The target was a plant-specific transcription factor of the YABBY family, from Mesangiospermae.

Target sequence: MIYCHNYNHVIPCLHCHPHSYIRMVQHLIERCLLLYMNRQQCVKALAKYASIRPCITITVWRELEKENKDFFEAYFQALSLQAFYGHI

Starting antibody Fv, with heavy (HC) and light (LC) chains each numbered sequentially: VH: QVQLVQSGAEVKKPGASVKVSCKASGYTFTYHAIEWVRQAPRQGLEWMGEIMLSFDLARLNQKFKDRVTMTRDTSTSTVYMELSSLRSEDTAVYYCARPLYYGDPEYWGQGTLVTVSS VL: DIVMTQTPLSLSVTPGQPASISCRSSQSLSDPENFADLYWYLHKPGQPPQLLIYEISNRESGVPDRFSGSGSGTDFTLKISRVEAEDVGVYYCMQDSVTSNTFGGGTKVEIK

This is the structural model for those sequences.
Amino acid sequence: MIYCHNYNHVIPCLHCHPHSYIRMVQHLIERCLLLYMNRQQCVKALAKYASIRPCITITVWRELEKENKDFFEAYFQALSLQAFYGHI
Amino acid sequence: QVQLVQSGAEVKKPGASVKVSCKASGYTFTYHAIEWVRQAPRQGLEWMGEIMLSFDLARLNQKFKDRVTMTRDTSTSTVYMELSSLRSEDTAVYYCARPLYYGDPEYWGQGTLVTVSS
Amino acid sequence: DIVMTQTPLSLSVTPGQPASISCRSSQSLSDPENFADLYWYLHKPGQPPQLLIYEISNRESGVPDRFSGSGSGTDFTLKISRVEAEDVGVYYCMQDSVTSNTFGGGTKVEIK
């Protein structure tokens, strides 16, 4: 409700377009995964750039994990390797 | 190796628009955001907004919300900031920057002077 | 918008002496819903701004350890343990939150 009619104009809101809103959240999470973000980083990014409440992002993330266990296992393994070798 | 190269200085009349470009190189363009900061003569730094390139979504300073547009062209690794309905108060040096992203340091463009005069 | 107020407006320092710059926010940066962070920048004449400190107290790559940041809530401080000639310029704090970013008004540091 607080984020209804996001000032980015054409972005759907949960109140007005619940299915489109959840698909948007899922698409943005998938982009975060391509950037090797963990869940907390993703929650922050979606809050900052798309005005998505953390609770919504966490809920959709958990459903994606449930439905894609093998992908997320490999994903977190890759994140651990990235953190181990660093960027510098 | 990371570089942000901005377009050259511009002179505009009040009421016109200006579009400043920021060409990025030396890194994966869509992995980062680009922010815009300006400084008017004898004034402090002013944040104008930031575009997250992977999302193609921007956060804008409310002072400029109706006058500023931030866009990207991934094929040329270039970000654009367009400021419309220019006023003399918009005379400033405009900087693009790649904000700090966990483990990756912040980088700045060289600045673009925009002069608005009648 | 969160207003950031810096003090002092200017500071004239003997080389080798410490300097301290204060930044106060109009609302707490500790509210977890806002994801607010605090940064310090140095803007030297003829150069782009340079990030010094991120997330209140972390030095950016290449920044000397004589720079340190601290604070919480609404009150934040940048300290320079021994001011050098290369430290001359205008220092800005900046808050980064979900809605917008705002810079402080700046503190000019000069060598006496």

All structures and outcomes described here came from computation, and none was measured in the laboratory.

The first trial made HC Y31F/F55L in the starting template. HC Y31 rested on target L35, while HC F55 nestled among target L28, R31, C32, A45, L46 and Y49. The predicted effect was negative. HC F31 kept its contact, but the leucine reached only target R31 and Y49, so losing the ring at 55 was the likelier cause.

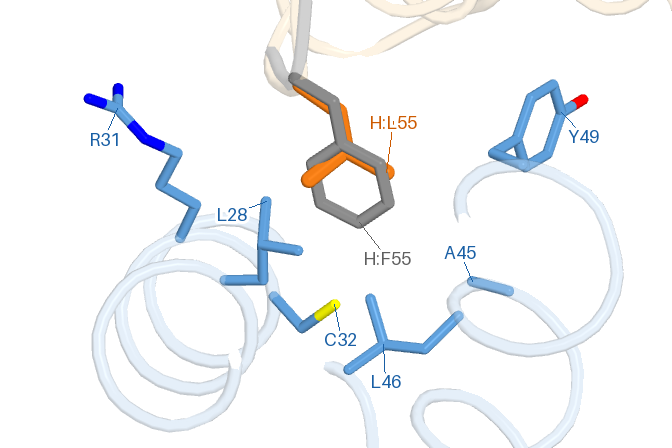
HC F55L, with the old side chain gray, the new one orange, and target residues including L28, R31 and Y49 blue. In every panel, a dashed line is a polar contact in that particular model; the text counts only contacts that most of the models share.

Trial two, HC M52V, changed a CDR-H2 residue that lay against target Y49. The variant was a far poorer predicted binder. It could not be placed reliably, so contacts offered no explanation, though a short, branched valine may have lacked the necessary reach.

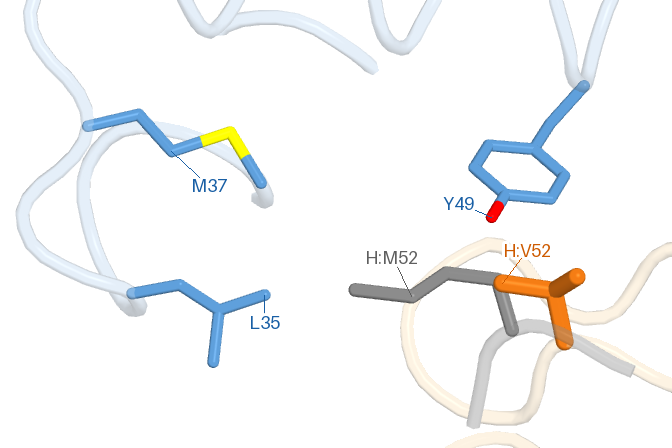
HC M52V beside target L35, M37 and Y49.

Trial three, HC M52F/Y102K, replaced that same methionine and a CDR-H3 tyrosine that grazed target Q41. It outperformed the template in silico and took its place. HC F52 spread across target L35, M37 and Y49, and HC K102 hydrogen-bonded to the backbone of target Y36, although HC S54 slipped off target L35. Either mutation could have supplied the gain.

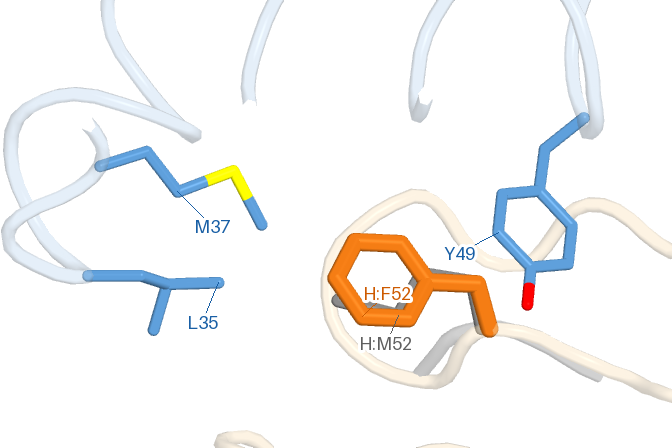
HC M52F beside target L35, M37 and Y49.

In trial four, HC F52E/S54V exchanged the new ring and a serine that made a backbone hydrogen bond with target R31. The pair was expected to reduce affinity sharply. No trustworthy pose emerged. A charge facing the nonpolar side chains of target L35 and M37 was a plausible cost, but the valine's share was unknown.

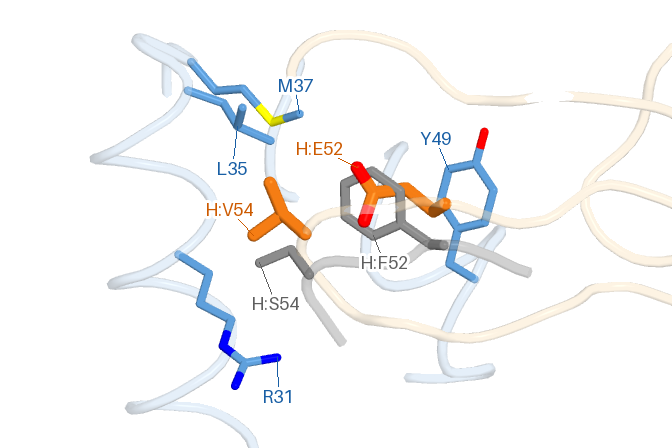
HC F52E/S54V with target R31, L35, M37 and Y49.

Trial five altered the same residues, facing target L35, M37, Y49 and R31, with HC F52M/S54I. This was a better predicted binder and became the template. The methionine touched only target Y49, but HC I54 kept the backbone bond while packing against target R31 and L35, and HC Y101 met target M37. Added nonpolar contact at 54 probably outweighed what the ring had offered.

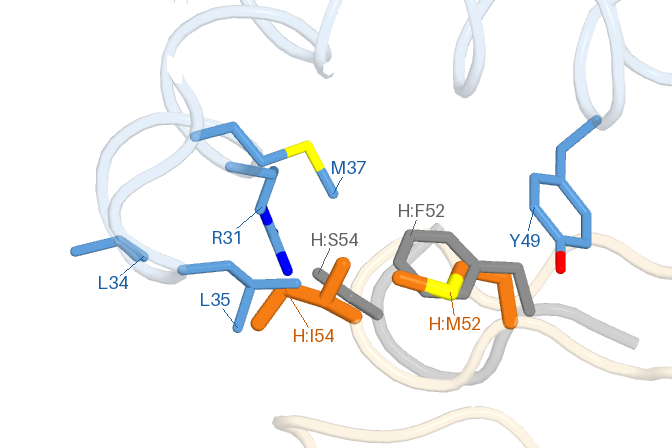
HC F52M/S54I with target R31, L34, L35, M37 and Y49.

Trial six combined HC Y31N with LC D96F. The tyrosine leaned on target L35, and the aspartate, in CDR-L3, formed a salt bridge with target K48. The predicted effect was strongly negative. With no dependable structure, loss of that charge pair and of the aromatic packing remained only possible explanations.

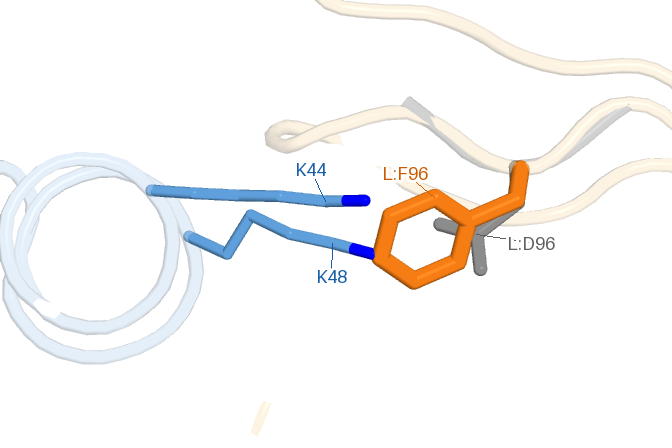
LC D96F, laid onto the earlier design's pose, near target K44 and K48.

Trial seven was HC E50K/L57V. The glutamate hydrogen-bonded to target Y49, and the leucine covered target Y49 and A50. The variant badly underperformed in silico. HC K50 still bonded to the tyrosine, but HC V57 hardly reached it, and new LC polar contacts with target K44 and K48 did not compensate. Thinner packing or the charge reversal may have been responsible.

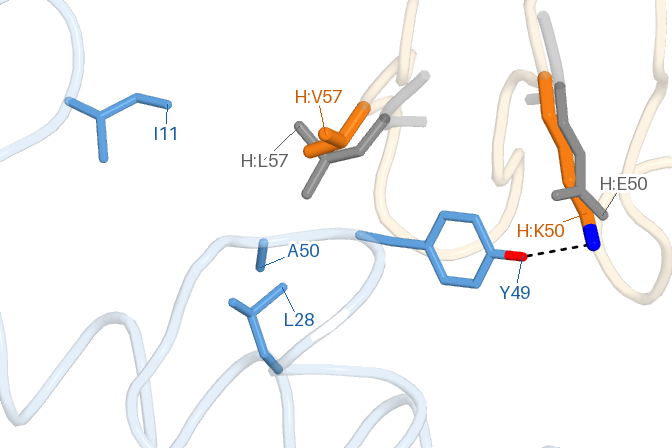
HC E50K/L57V with target L28, Y49 and A50.

Trial eight, HC L57V/K102L, changed that leucine again, along with the lysine that bonded to target Q41 and the backbone of target Y36. It was expected to reduce affinity greatly. HC V57 merely brushed target Y49, and HC L102, whose side chain cannot hydrogen-bond, skimmed target L35 and Q41. Both losses probably mattered, though neither was tested alone.

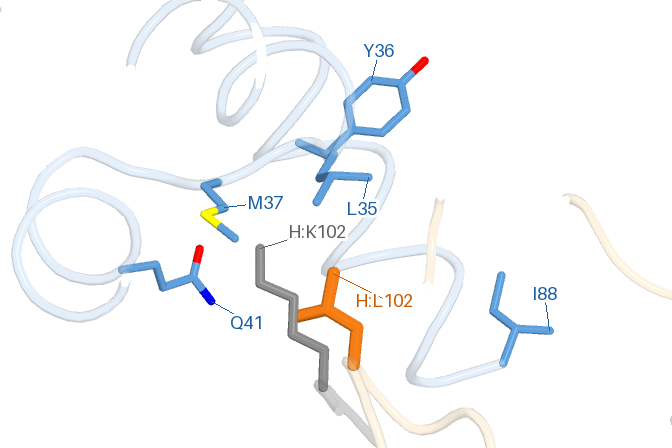
HC K102L near target L35, Y36, M37 and Q41.

In trial nine, HC M52F/K102I replaced the methionine on target Y49 and the same hydrogen-bonding lysine. The result was a poorer predicted binder. The ring regained target L35 and M37, but HC Y101 lost target M37, and HC I102 only grazed target Q41. Since HC F52 had earlier been part of an improvement, suspicion fell on the missing lysine bonds.

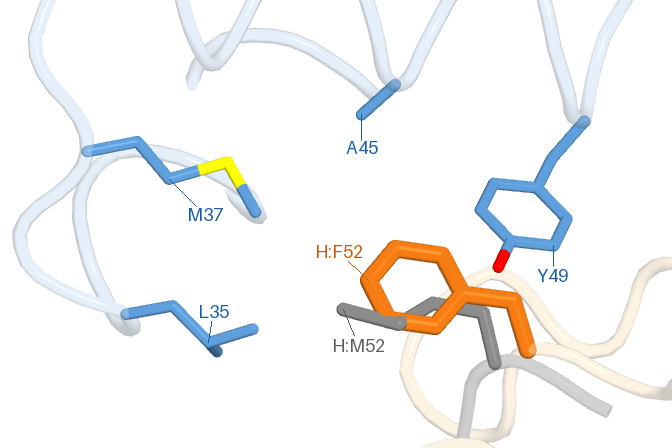
HC M52F with target L35, M37, A45 and Y49.

Trial ten, HC Y31V/E50I, changed the tyrosine on target L35 and the glutamate bonded to target Y49. It underperformed in silico. Both new residues touched the same partners, but the hydrogen bond vanished, HC F55 left target Y49, and HC R59 left target K48. The glutamate may have helped to align CDR-H2, although the smaller residue at 31 could also have contributed.

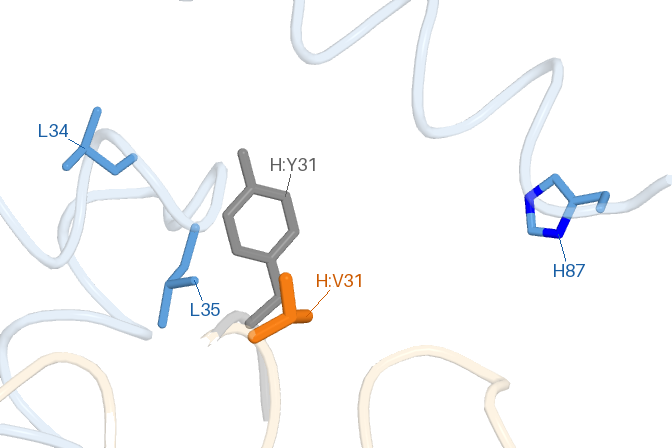
HC Y31V near target L34 and L35.

Trial eleven made HC I54Q/K102F. The isoleucine sat against target R31 and L35, and the lysine bonded to target Y36 and Q41. Here the predicted effect was negative. HC Q54 kept the packing without the backbone bond to target R31, and HC F102 simply lay on target Q41. A ring apparently could not replace the lysine's polar contacts, and glutamine may have suited its oily neighbor less well.

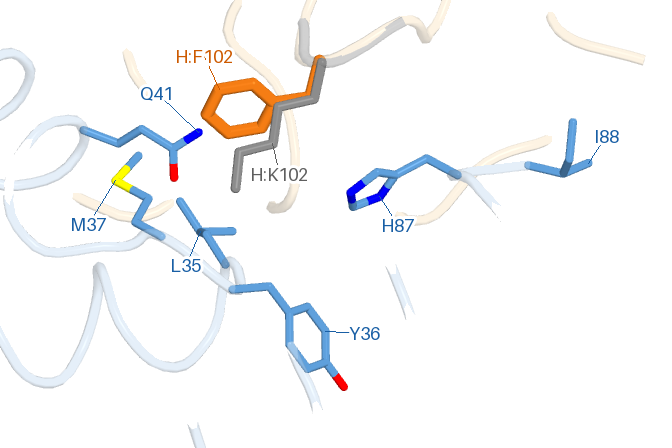
HC K102F near target L35, Y36, M37 and Q41.

Trial twelve, HC Y101F, removed the hydroxyl from a CDR-H3 ring touching target M37. This mutation was expected to enhance affinity and was carried into the template. The phenylalanine contacted both target L35 and M37, suggesting that a wholly nonpolar ring settled more comfortably on this hydrophobic patch.

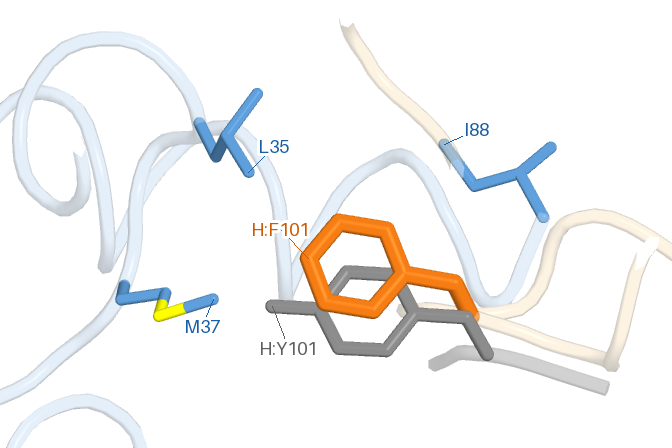
HC Y101F beside target L35 and M37.

Trial thirteen, HC L57I, reshaped the side chain lying over target Y49 and A50. Predicted affinity was essentially unchanged, and the template kept its leucine. Isoleucine lost target A50 but held target Y49, which hinted that the tyrosine was the more important partner.

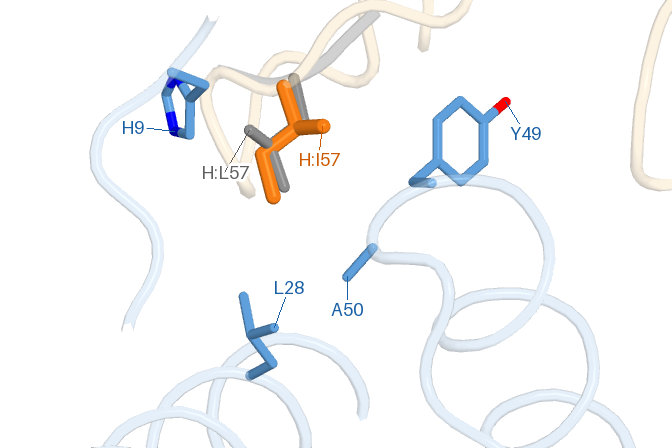
HC L57I with target L28, Y49 and A50.

Trial fourteen paired HC F55V with LC F35E. The HC ring filled the site between target L28, R31, C32, A45, L46 and Y49, while the LC ring, in CDR-L1, covered target V43, K44, A47 and P54. This was a much poorer predicted binder. The valine retained only target L28 and R31, and the glutamate made just a backbone hydrogen bond with target K44. Lost aromatic packing at either or both sites was the probable cause.

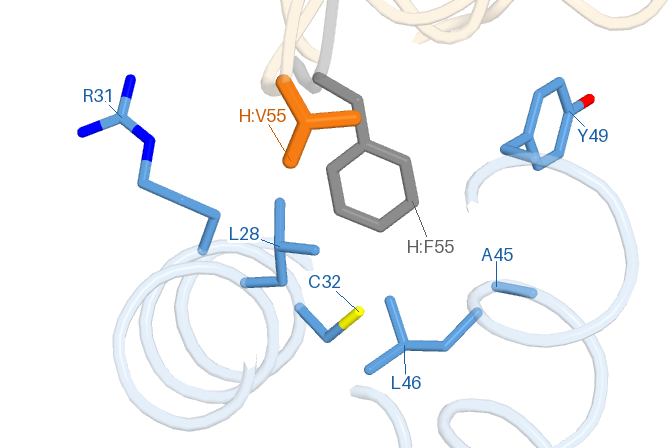
HC F55V among target L28, R31, C32, A45, L46 and Y49.

Trial fifteen, HC M52L/I54E, replaced the methionine on target Y49 and the isoleucine, which by then touched target R31, L34 and L35. It underperformed by a wide margin in silico. HC L52 kept its contact and HC E54 gained a salt bridge with target R31, yet HC F55 lost target A45, L46 and Y49. The new charge pair seemingly could not pay for unseating that ring.

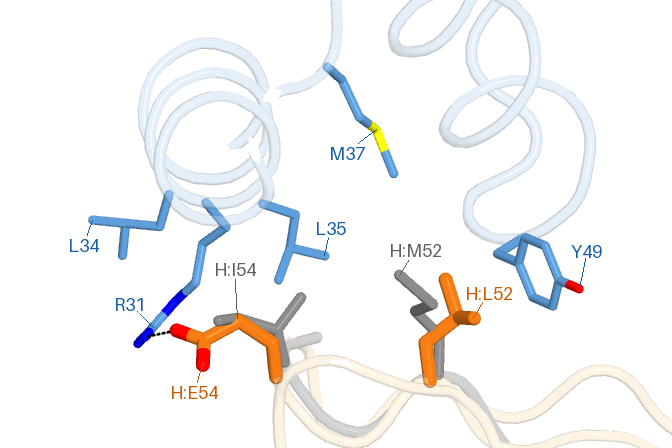
HC M52L/I54E with target R31, L34, L35, M37 and Y49.

The best design overall came from trial twelve and carried HC S54I/Y101F/Y102K. It was a far better predicted binder than the start, with an interface modelled at moderate confidence.

Its sequence: VH: QVQLVQSGAEVKKPGASVKVSCKASGYTFTYHAIEWVRQAPRQGLEWMGEIMLIFDLARLNQKFKDRVTMTRDTSTSTVYMELSSLRSEDTAVYYCARPLFKGDPEYWGQGTLVTVSS VL: DIVMTQTPLSLSVTPGQPASISCRSSQSLSDPENFADLYWYLHKPGQPPQLLIYEISNRESGVPDRFSGSGSGTDFTLKISRVEAEDVGVYYCMQDSVTSNTFGGGTKVEIK

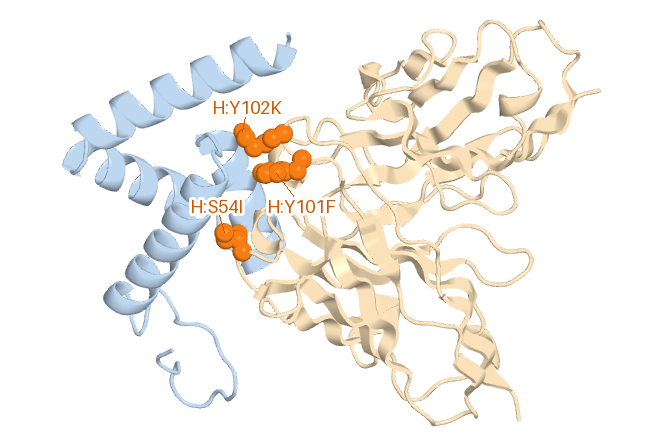
The whole final complex, with the target pale blue, the binder pale orange, and side chains differing from the start as orange spheres.

Taken together, the predictions favored a largely hydrophobic CDR-H2 against the target's helices: phenylalanine at HC 55, isoleucine at HC 54, methionine or perhaps phenylalanine at HC 52, and leucine or isoleucine at HC 57. They also favored phenylalanine at HC 101, over target L35 and M37. On the evidence of paired mutations only, they preferred rings at HC 31 and LC 35, along with polar partners in HC E50 for target Y49, HC K102 for the backbone of target Y36, and LC D96 for target K48. The choices they disfavored were valine at HC 52, 55 or 57, glutamate at HC 52 or 54, and nonpolar replacements for those polar partners.